# Reading a nanobody interface through its mutants

The target is an invasion associated locus B family protein from Pseudomonadota, possibly a single domain of it.

Target sequence: MTMDIKKRTISIARNALPVLALAIGLNAATSAAQEVSLPGGANSLQEVHGDWVVTCAISGEGAQAAKSCSMSQEQQDGNSRQRIIAVEIQPSPEGDRATLVLPFGLSLAAGAKLQIDDGAPGQALSFRTCLPGGCIISTTFDEEMREALRSGAELKVHATADGGRETVFAISLRGFGGALNRTAELAG

Starting nanobody: EVQLLESGGGLVQAGDSLRLSCAASGRTFSDRVMGWFRQAPGKEREFVAAINLIDGSTYYADSVKGRFTISRDNAKNTVYLQMNSLKPEDTAIYYCAAGPWYFLSSVINPNGYDYWGQGTQVTVSS

The two are predicted to dock like this:
Amino acid sequence: MTMDIKKRTISIARNALPVLALAIGLNAATSAAQEVSLPGGANSLQEVHGDWVVTCAISGEGAQAAKSCSMSQEQQDGNSRQRIIAVEIQPSPEGDRATLVLPFGLSLAAGAKLQIDDGAPGQALSFRTCLPGGCIISTTFDEEMREALRSGAELKVHATADGGRETVFAISLRGFGGALNRTAELAG
Amino acid sequence: EVQLLESGGGLVQAGDSLRLSCAASGRTFSDRVMGWFRQAPGKEREFVAAINLIDGSTYYADSVKGRFTISRDNAKNTVYLQMNSLKPEDTAIYYCAAGPWYFLSSVINPNGYDYWGQGTQVTVSS
Repeated sequence: MTMDIKKRTISIARNALPVLALAIGLNAATSAAQEVSLPGGANSLQEVHGDWVVTCAISGEGAQAAKSCSMSQEQQDGNSRQRIIAVEIQPSPEGDRATLVLPFGLSLAAGAKLQIDDGAPGQALSFRTCLPGGCIISTTFDEEMREALRSGAELKVHATADGGRETVFAISLRGFGGALNRTAELAG
Repeated sequence: EVQLLESGGGLVQAGDSLRLSCAASGRTFSDRVMGWFRQAPGKEREFVAAINLIDGSTYYADSVKGRFTISRDNAKNTVYLQMNSLKPEDTAIYYCAAGPWYFLSSVINPNGYDYWGQGTQVTVSS
């Protein structure tokens, strides 16, 4: 009856101990395995930058913890306080991901166009879907768009009402640059 | 029509555990965020925990991190809040809420939620 090969692999385990010690040594040297964190060890934060709000939150726990940061603005009707339009921007390596929430009653086929101040309006952006809180446009801002937003005062969203009438929503860019810098800094 | 029904509240001693349930009816919630909020007497409603049912991401207030766990059972259309190591400061009415996922800020803010349950009382005695 052959001896248990696992017992003879004790000498192989002996050889693995030096490799394990090297791994422990490397882990000790690089043991700052990145723990996701926010200032003060907070699990979430919000900061106001002009008309923009920077929000970060940590999702999950332990090794699965992930940090997400974004900046957002909501415009409300001054009388009713109902939300008219909202925007969220998430910085990423591929560009700044933007999500717009527009009200119901717009022509989805016409999409919407973005204009910074008195500049040229961009191409029509398509609606992705409508959810209970509004109709969604998702897009990515490239570097040229980012710099135009930093220097602009107002982002105008040109949409078409279902009846064909043009409607324009205004998003303030007051504090945009500071909010973007801070969001990127907090995201790491 | 969406309805949320909380259950599982009660009176417990400090250090004990309690599990809250939030049963949802009227439509599927697989594309929603579900959250727990609480309100102690004389205080504003505060965020406790949330789960994004699209990707399973979970979020916790600082005051409950490491003690509370939010989870879901898709087959029962139900979200749970497991509350361990309860403290007298956890005494409150606990509300379940559901809302669309738009923005990160919507998850931790009560204004991001369209549907609310009636609440269930949790009392932790010292």

The site consists of target strands, including T55 to S59, S68 to S72 and A86 to E88, and loops around N43, G60 and G133. Numbering is sequential along each chain, with no antibody scheme. All structures and binding changes here are computed, not measured. Each mutant is built on and compared with the reference, the best design so far.

## T58->F, F103->Y and L104->I

What happens with T58->F in CDR2 plus F103->Y and L104->I in CDR3? The modelled interface deteriorates. Binder F58 adds contact with target E61, but Y103 loses the target's S72, A86 and V87, and I104 loses T55 to A57 and C69. These CDR3 losses probably outweigh the gains, though no mutation is isolated.

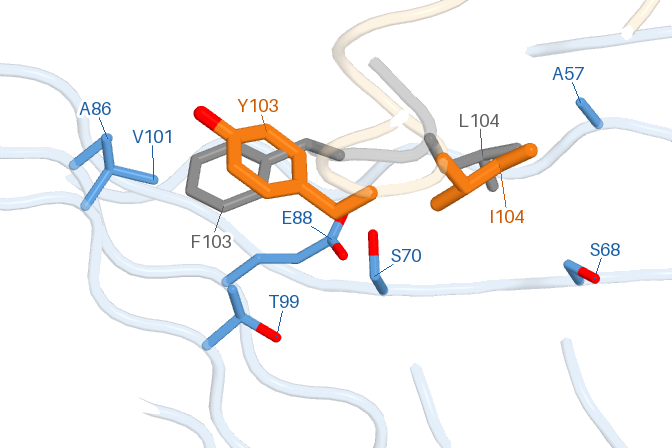
L104->I and F103->Y near target A57, S68, A86 and E88, with old side chains gray, new ones orange and target residues blue. These views use one predicted model apiece and draw its polar contacts as dashes; only those that persist from model to model count as bonds in the text.

## Y59->F

Does removing a CDR2 hydroxyl with Y59->F matter? Predicted binding is improved, and this becomes the reference. The ring still lies against target A57 and S59 and now reaches I58. The hydroxyl had no hydrogen bond to the target to lose, but contacts also shift in CDR3, so the cause is uncertain.

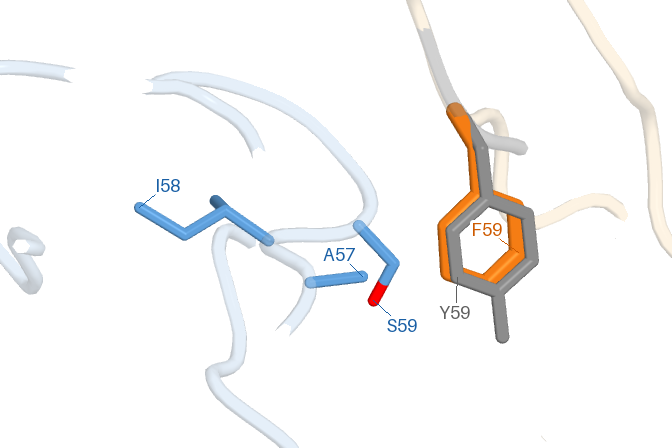
Y59->F beside target A57, I58 and S59.

## T58->H and I108->F

How do two rings, T58->H and I108->F, fare? The pair is predicted to strengthen binding, and both are carried forward. Binder H58 keeps the backbone hydrogen bond to target G60, rests against that residue and hydrogen-bonds to E61. In CDR3, I108 only grazed target S44 and Q46, whereas F108 lies against S44, T55 and A57. A polar ring suits a glutamate and a broad one can cover small residues, so either may contribute.

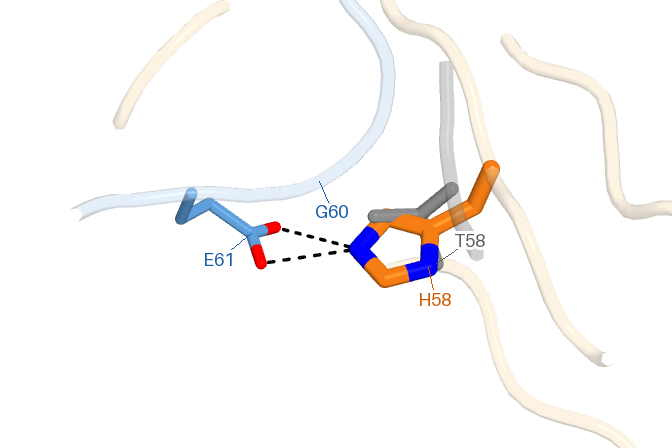
T58->H beside target G60 and E61.

## H58->F, L104->G and D114->N

What about H58->F with L104->G and D114->N in CDR3? Predicted binding is sharply reduced, and the nanobody cannot be placed reliably. Phenylalanine cannot make histidine's hydrogen bond to target E61, and glycine lacks the side chain that covered T55 to A57. Both are plausible costs, while binder D114 had only brushed target P132.

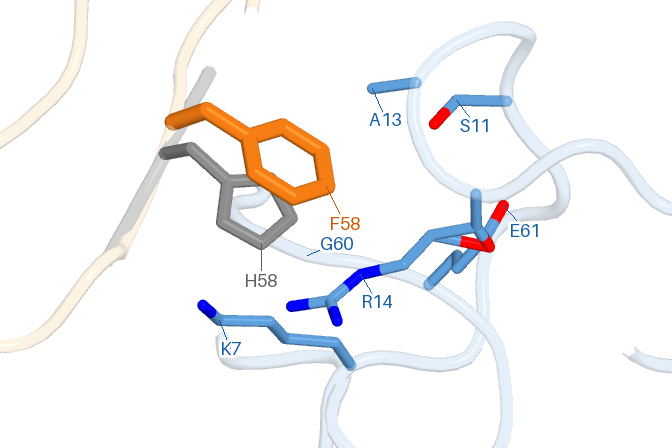
H58->F with target residues including G60 and E61.

## F59->H, Y102->R and N111->L

Where do F59->H and the CDR3 mutations Y102->R and N111->L lead? The modelled interface deteriorates greatly. Binder R102 forms a salt bridge with target E74 but gives up V101, L131, I136 and the hydrogen bond to G133. Binder H59 only skims its strand, H58 loses its contacts, and position 111 stays marginal. The new charge pair apparently cannot repay these losses.

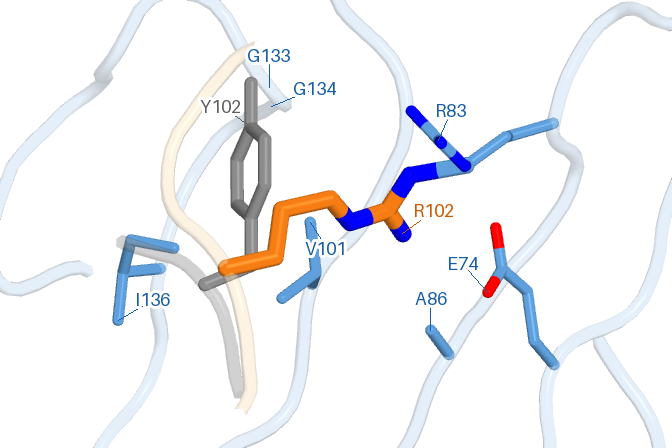
Y102->R amid target E74, V101, G133 and I136.

## S105->Y

Is there room in CDR3 for S105->Y? Predicted binding is essentially unchanged, so the reference keeps serine. Serine touched target T55 and hydrogen-bonded to S72, while tyrosine meets Q46 and V53 instead. The exchange seems roughly even.

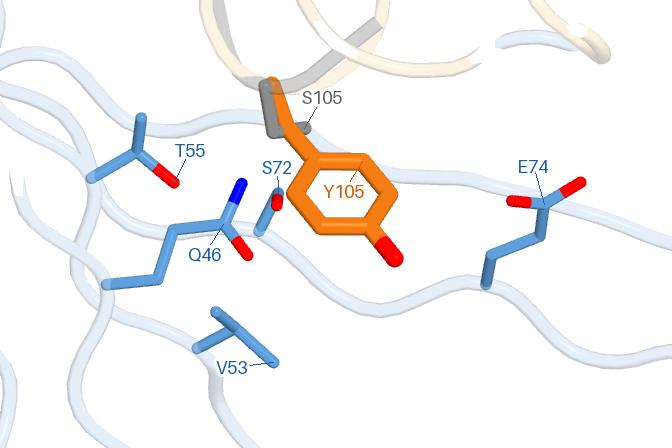
S105->Y near target Q46, V53, T55 and S72.

## Y102->F, L104->S and S105->N

What follows from combining Y102->F, L104->S and S105->N? They are predicted to weaken binding greatly, and no dependable binding position emerges. The binder loses the hydroxyl at 102 and trades the leucine that covered target T55 to A57 for a small polar group. Lost packing is a likely cause, but the mutations cannot be separated.

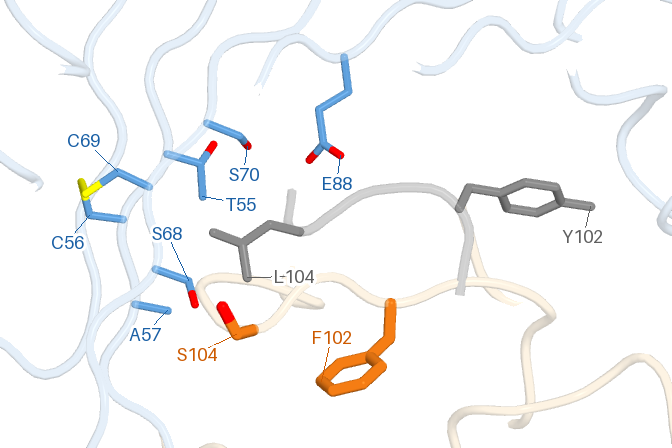
L104->S and Y102->F laid onto the reference pose, with target T55, C56, A57 and S68.

## Y102->L

Can leucine stand in for the ring, as Y102->L? Predicted binding is reduced. Tyrosine sat against target V101, L131 and I136 and hydrogen-bonded to the G133 backbone. Leucine makes only glancing contacts, suggesting that hydrophobicity alone is insufficient here.

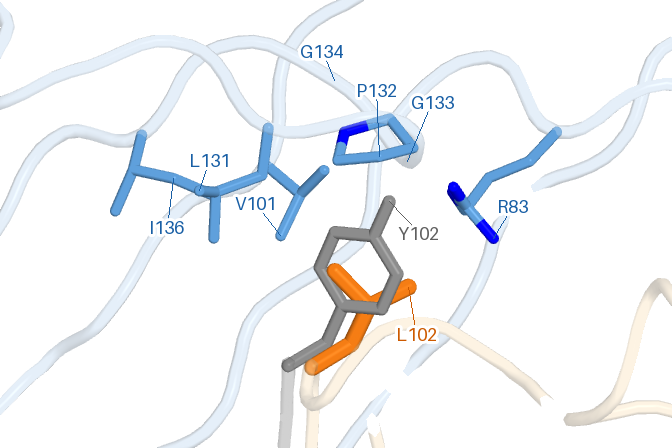
Y102->L near target V101, L131, G133 and I136.

## G99->A and S105->Y

What if G99->A in CDR3 accompanies S105->Y? The modelled interface deteriorates. Binder Y105 again meets target Q46 and V53, position 99 makes no steady contact either way, and L104 loses target C69. Since S105->Y alone was neutral, suspicion falls on alanine or the combination, perhaps because the loop needs glycine's flexibility.

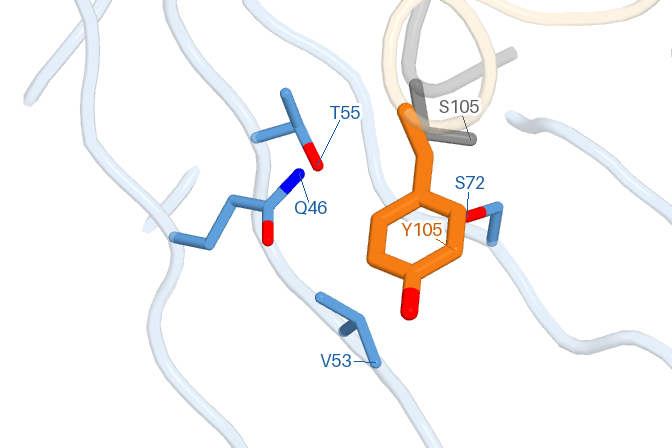
S105->Y with target Q46, V53, T55 and S72.

## Y102->F

What does Y102->F do alone? It is predicted to weaken binding. The ring keeps its contacts with target V101, L131, G133 and I136, but the hydrogen bond to the G133 backbone disappears. That points to the hydroxyl as a useful anchor.

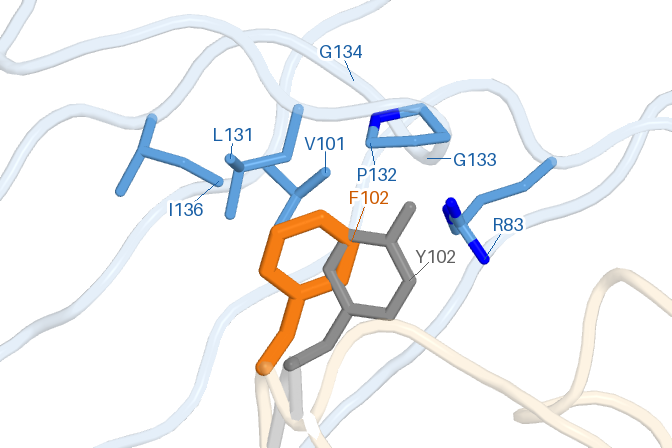
Y102->F near target V101, L131, G133 and I136.

## D31->V, F59->Y and V107->I

How does D31->V in CDR1 fare with the reversion F59->Y and V107->I in CDR3? The modelled interface improves, and all three enter the reference. Binder positions 31 and 107 make no steady target contact before or after, and Y59 touches the same residues as F59. New hydrogen bonds link binder H58 to target S59 and binder D62 to target N43. The mutated residues' own contacts do not explain the gain, and none can take individual credit.

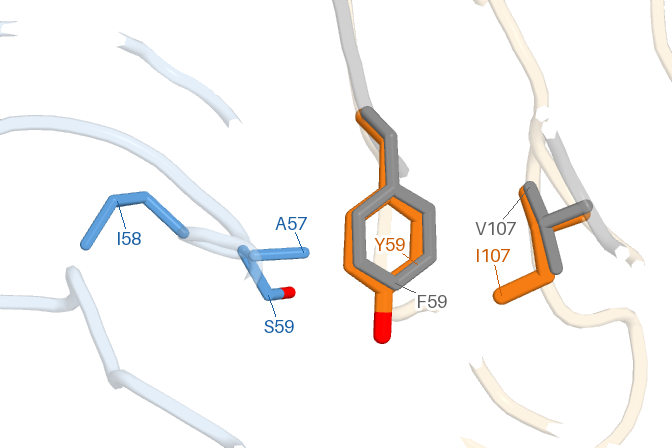
F59->Y and V107->I, with target A57, I58 and S59.

## L104->V and D114->E

What comes of the conservative pair L104->V and D114->E? Predicted binding is greatly reduced. Binder E114 touches target P132 as aspartate did. Binder V104 keeps the backbone hydrogen bond to target E88 but loses T55, C56, S68 and C69. As with isoleucine, branching next to the backbone seems a poor match for leucine's shape and reach.

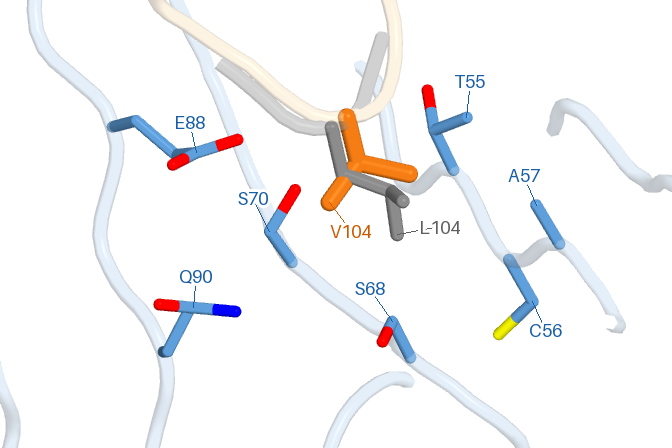
L104->V near target T55, C56, S68 and E88.

## F103->R

With target glutamates nearby, how does F103->R fare? It is predicted to weaken binding severely. Arginine forms a salt bridge with target E74 but sits near the like-charged R83. Of phenylalanine's partners it retains E88, losing S72, A86, V87, T99 and V101. This largely uncharged patch appears to need a nonpolar ring.

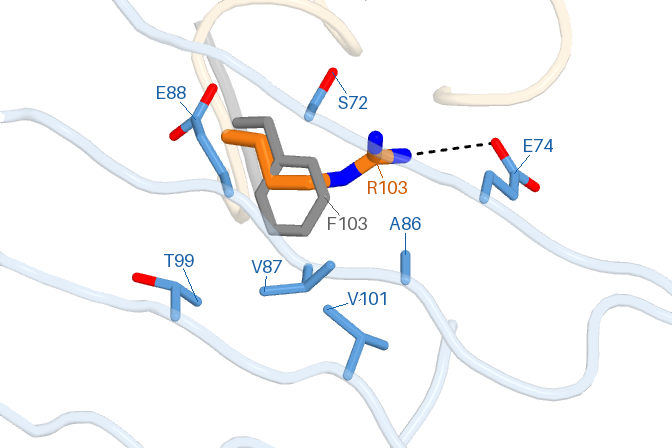
F103->R among target S72, E74, A86, E88 and V101.

## Y59->H and F103->R

And if Y59->H joins F103->R? Predicted binding again falls far below the reference, now without a trustworthy placement. Arginine alone was already very costly, so the effect of replacing the tyrosine over target A57 to S59 is unclear.

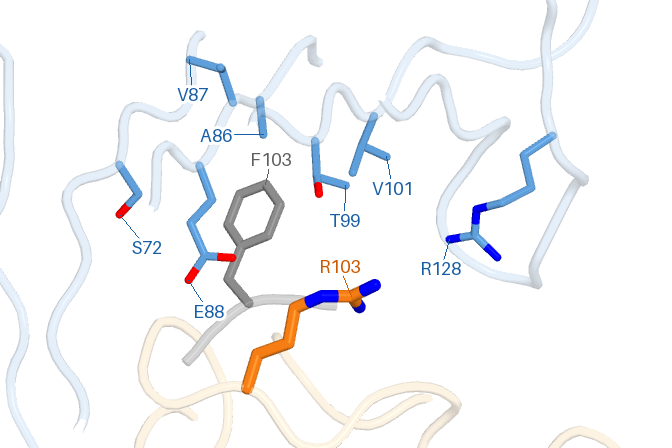
F103->R laid onto the reference pose, with target A86, V87, E88 and V101.

## P100->F and F103->H

What do P100->F and F103->H do to CDR3? The modelled interface deteriorates markedly, and the nanobody shifts. Binder F100 adds target P132 to proline's contact with L131, but H103 retains only E88, and Y102 loses target L131 and G133. A smaller, polar ring may fill the patch poorly, though replacing proline could also reshape the loop.

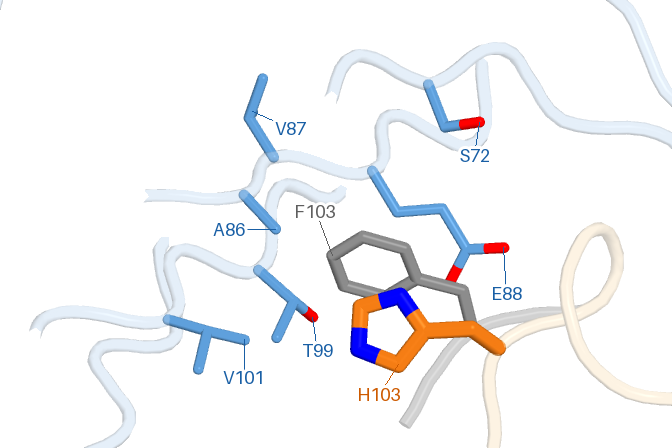
F103->H near target S72, A86, V87, E88 and V101.

## What this target wants

The best design carries D31->V, T58->H, V107->I and I108->F. Its modelled interface is confident, and its predicted binding is far better than the start's.

Final nanobody: EVQLLESGGGLVQAGDSLRLSCAASGRTFSVRVMGWFRQAPGKEREFVAAINLIDGSHYYADSVKGRFTISRDNAKNTVYLQMNSLKPEDTAIYYCAAGPWYFLSSIFNPNGYDYWGQGTQVTVSS

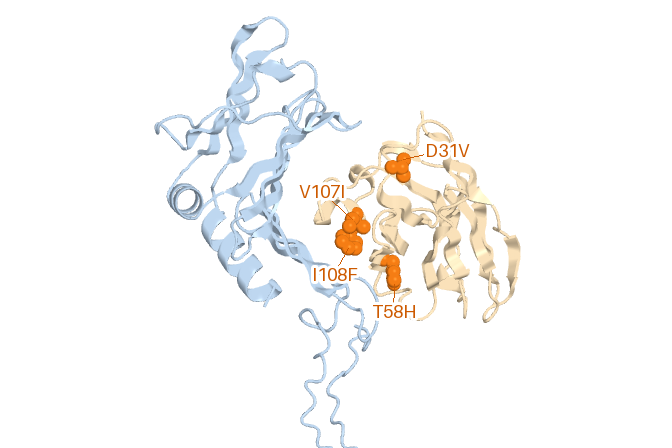
The final complex, with the target pale blue, the binder pale orange and side chains that differ from the start as orange spheres.

The predictions favor keeping the binder's CDR3 core. Y102 offers a ring to target L131 and I136 and a hydroxyl to the G133 backbone. F103 lays a nonpolar ring over target A86, V87, T99 and V101. L104 reaches target T55, C56, S68 and C69, although its replacements were only tried alongside other mutations.

Around that core, they favor binder H58 beside target G60 and E61 together with F108 over target S44 and A57. Binder position 59 accommodates tyrosine or phenylalanine, and 105 serine or tyrosine. The binder's framework residues Y60, D62 and K65, never varied, hydrogen-bond to target N43.

The predictions argue against polar replacements at binder 103, smaller or beta-branched residues at 104, losing the hydroxyl at 102, and trading ring contacts for a salt bridge to target E74.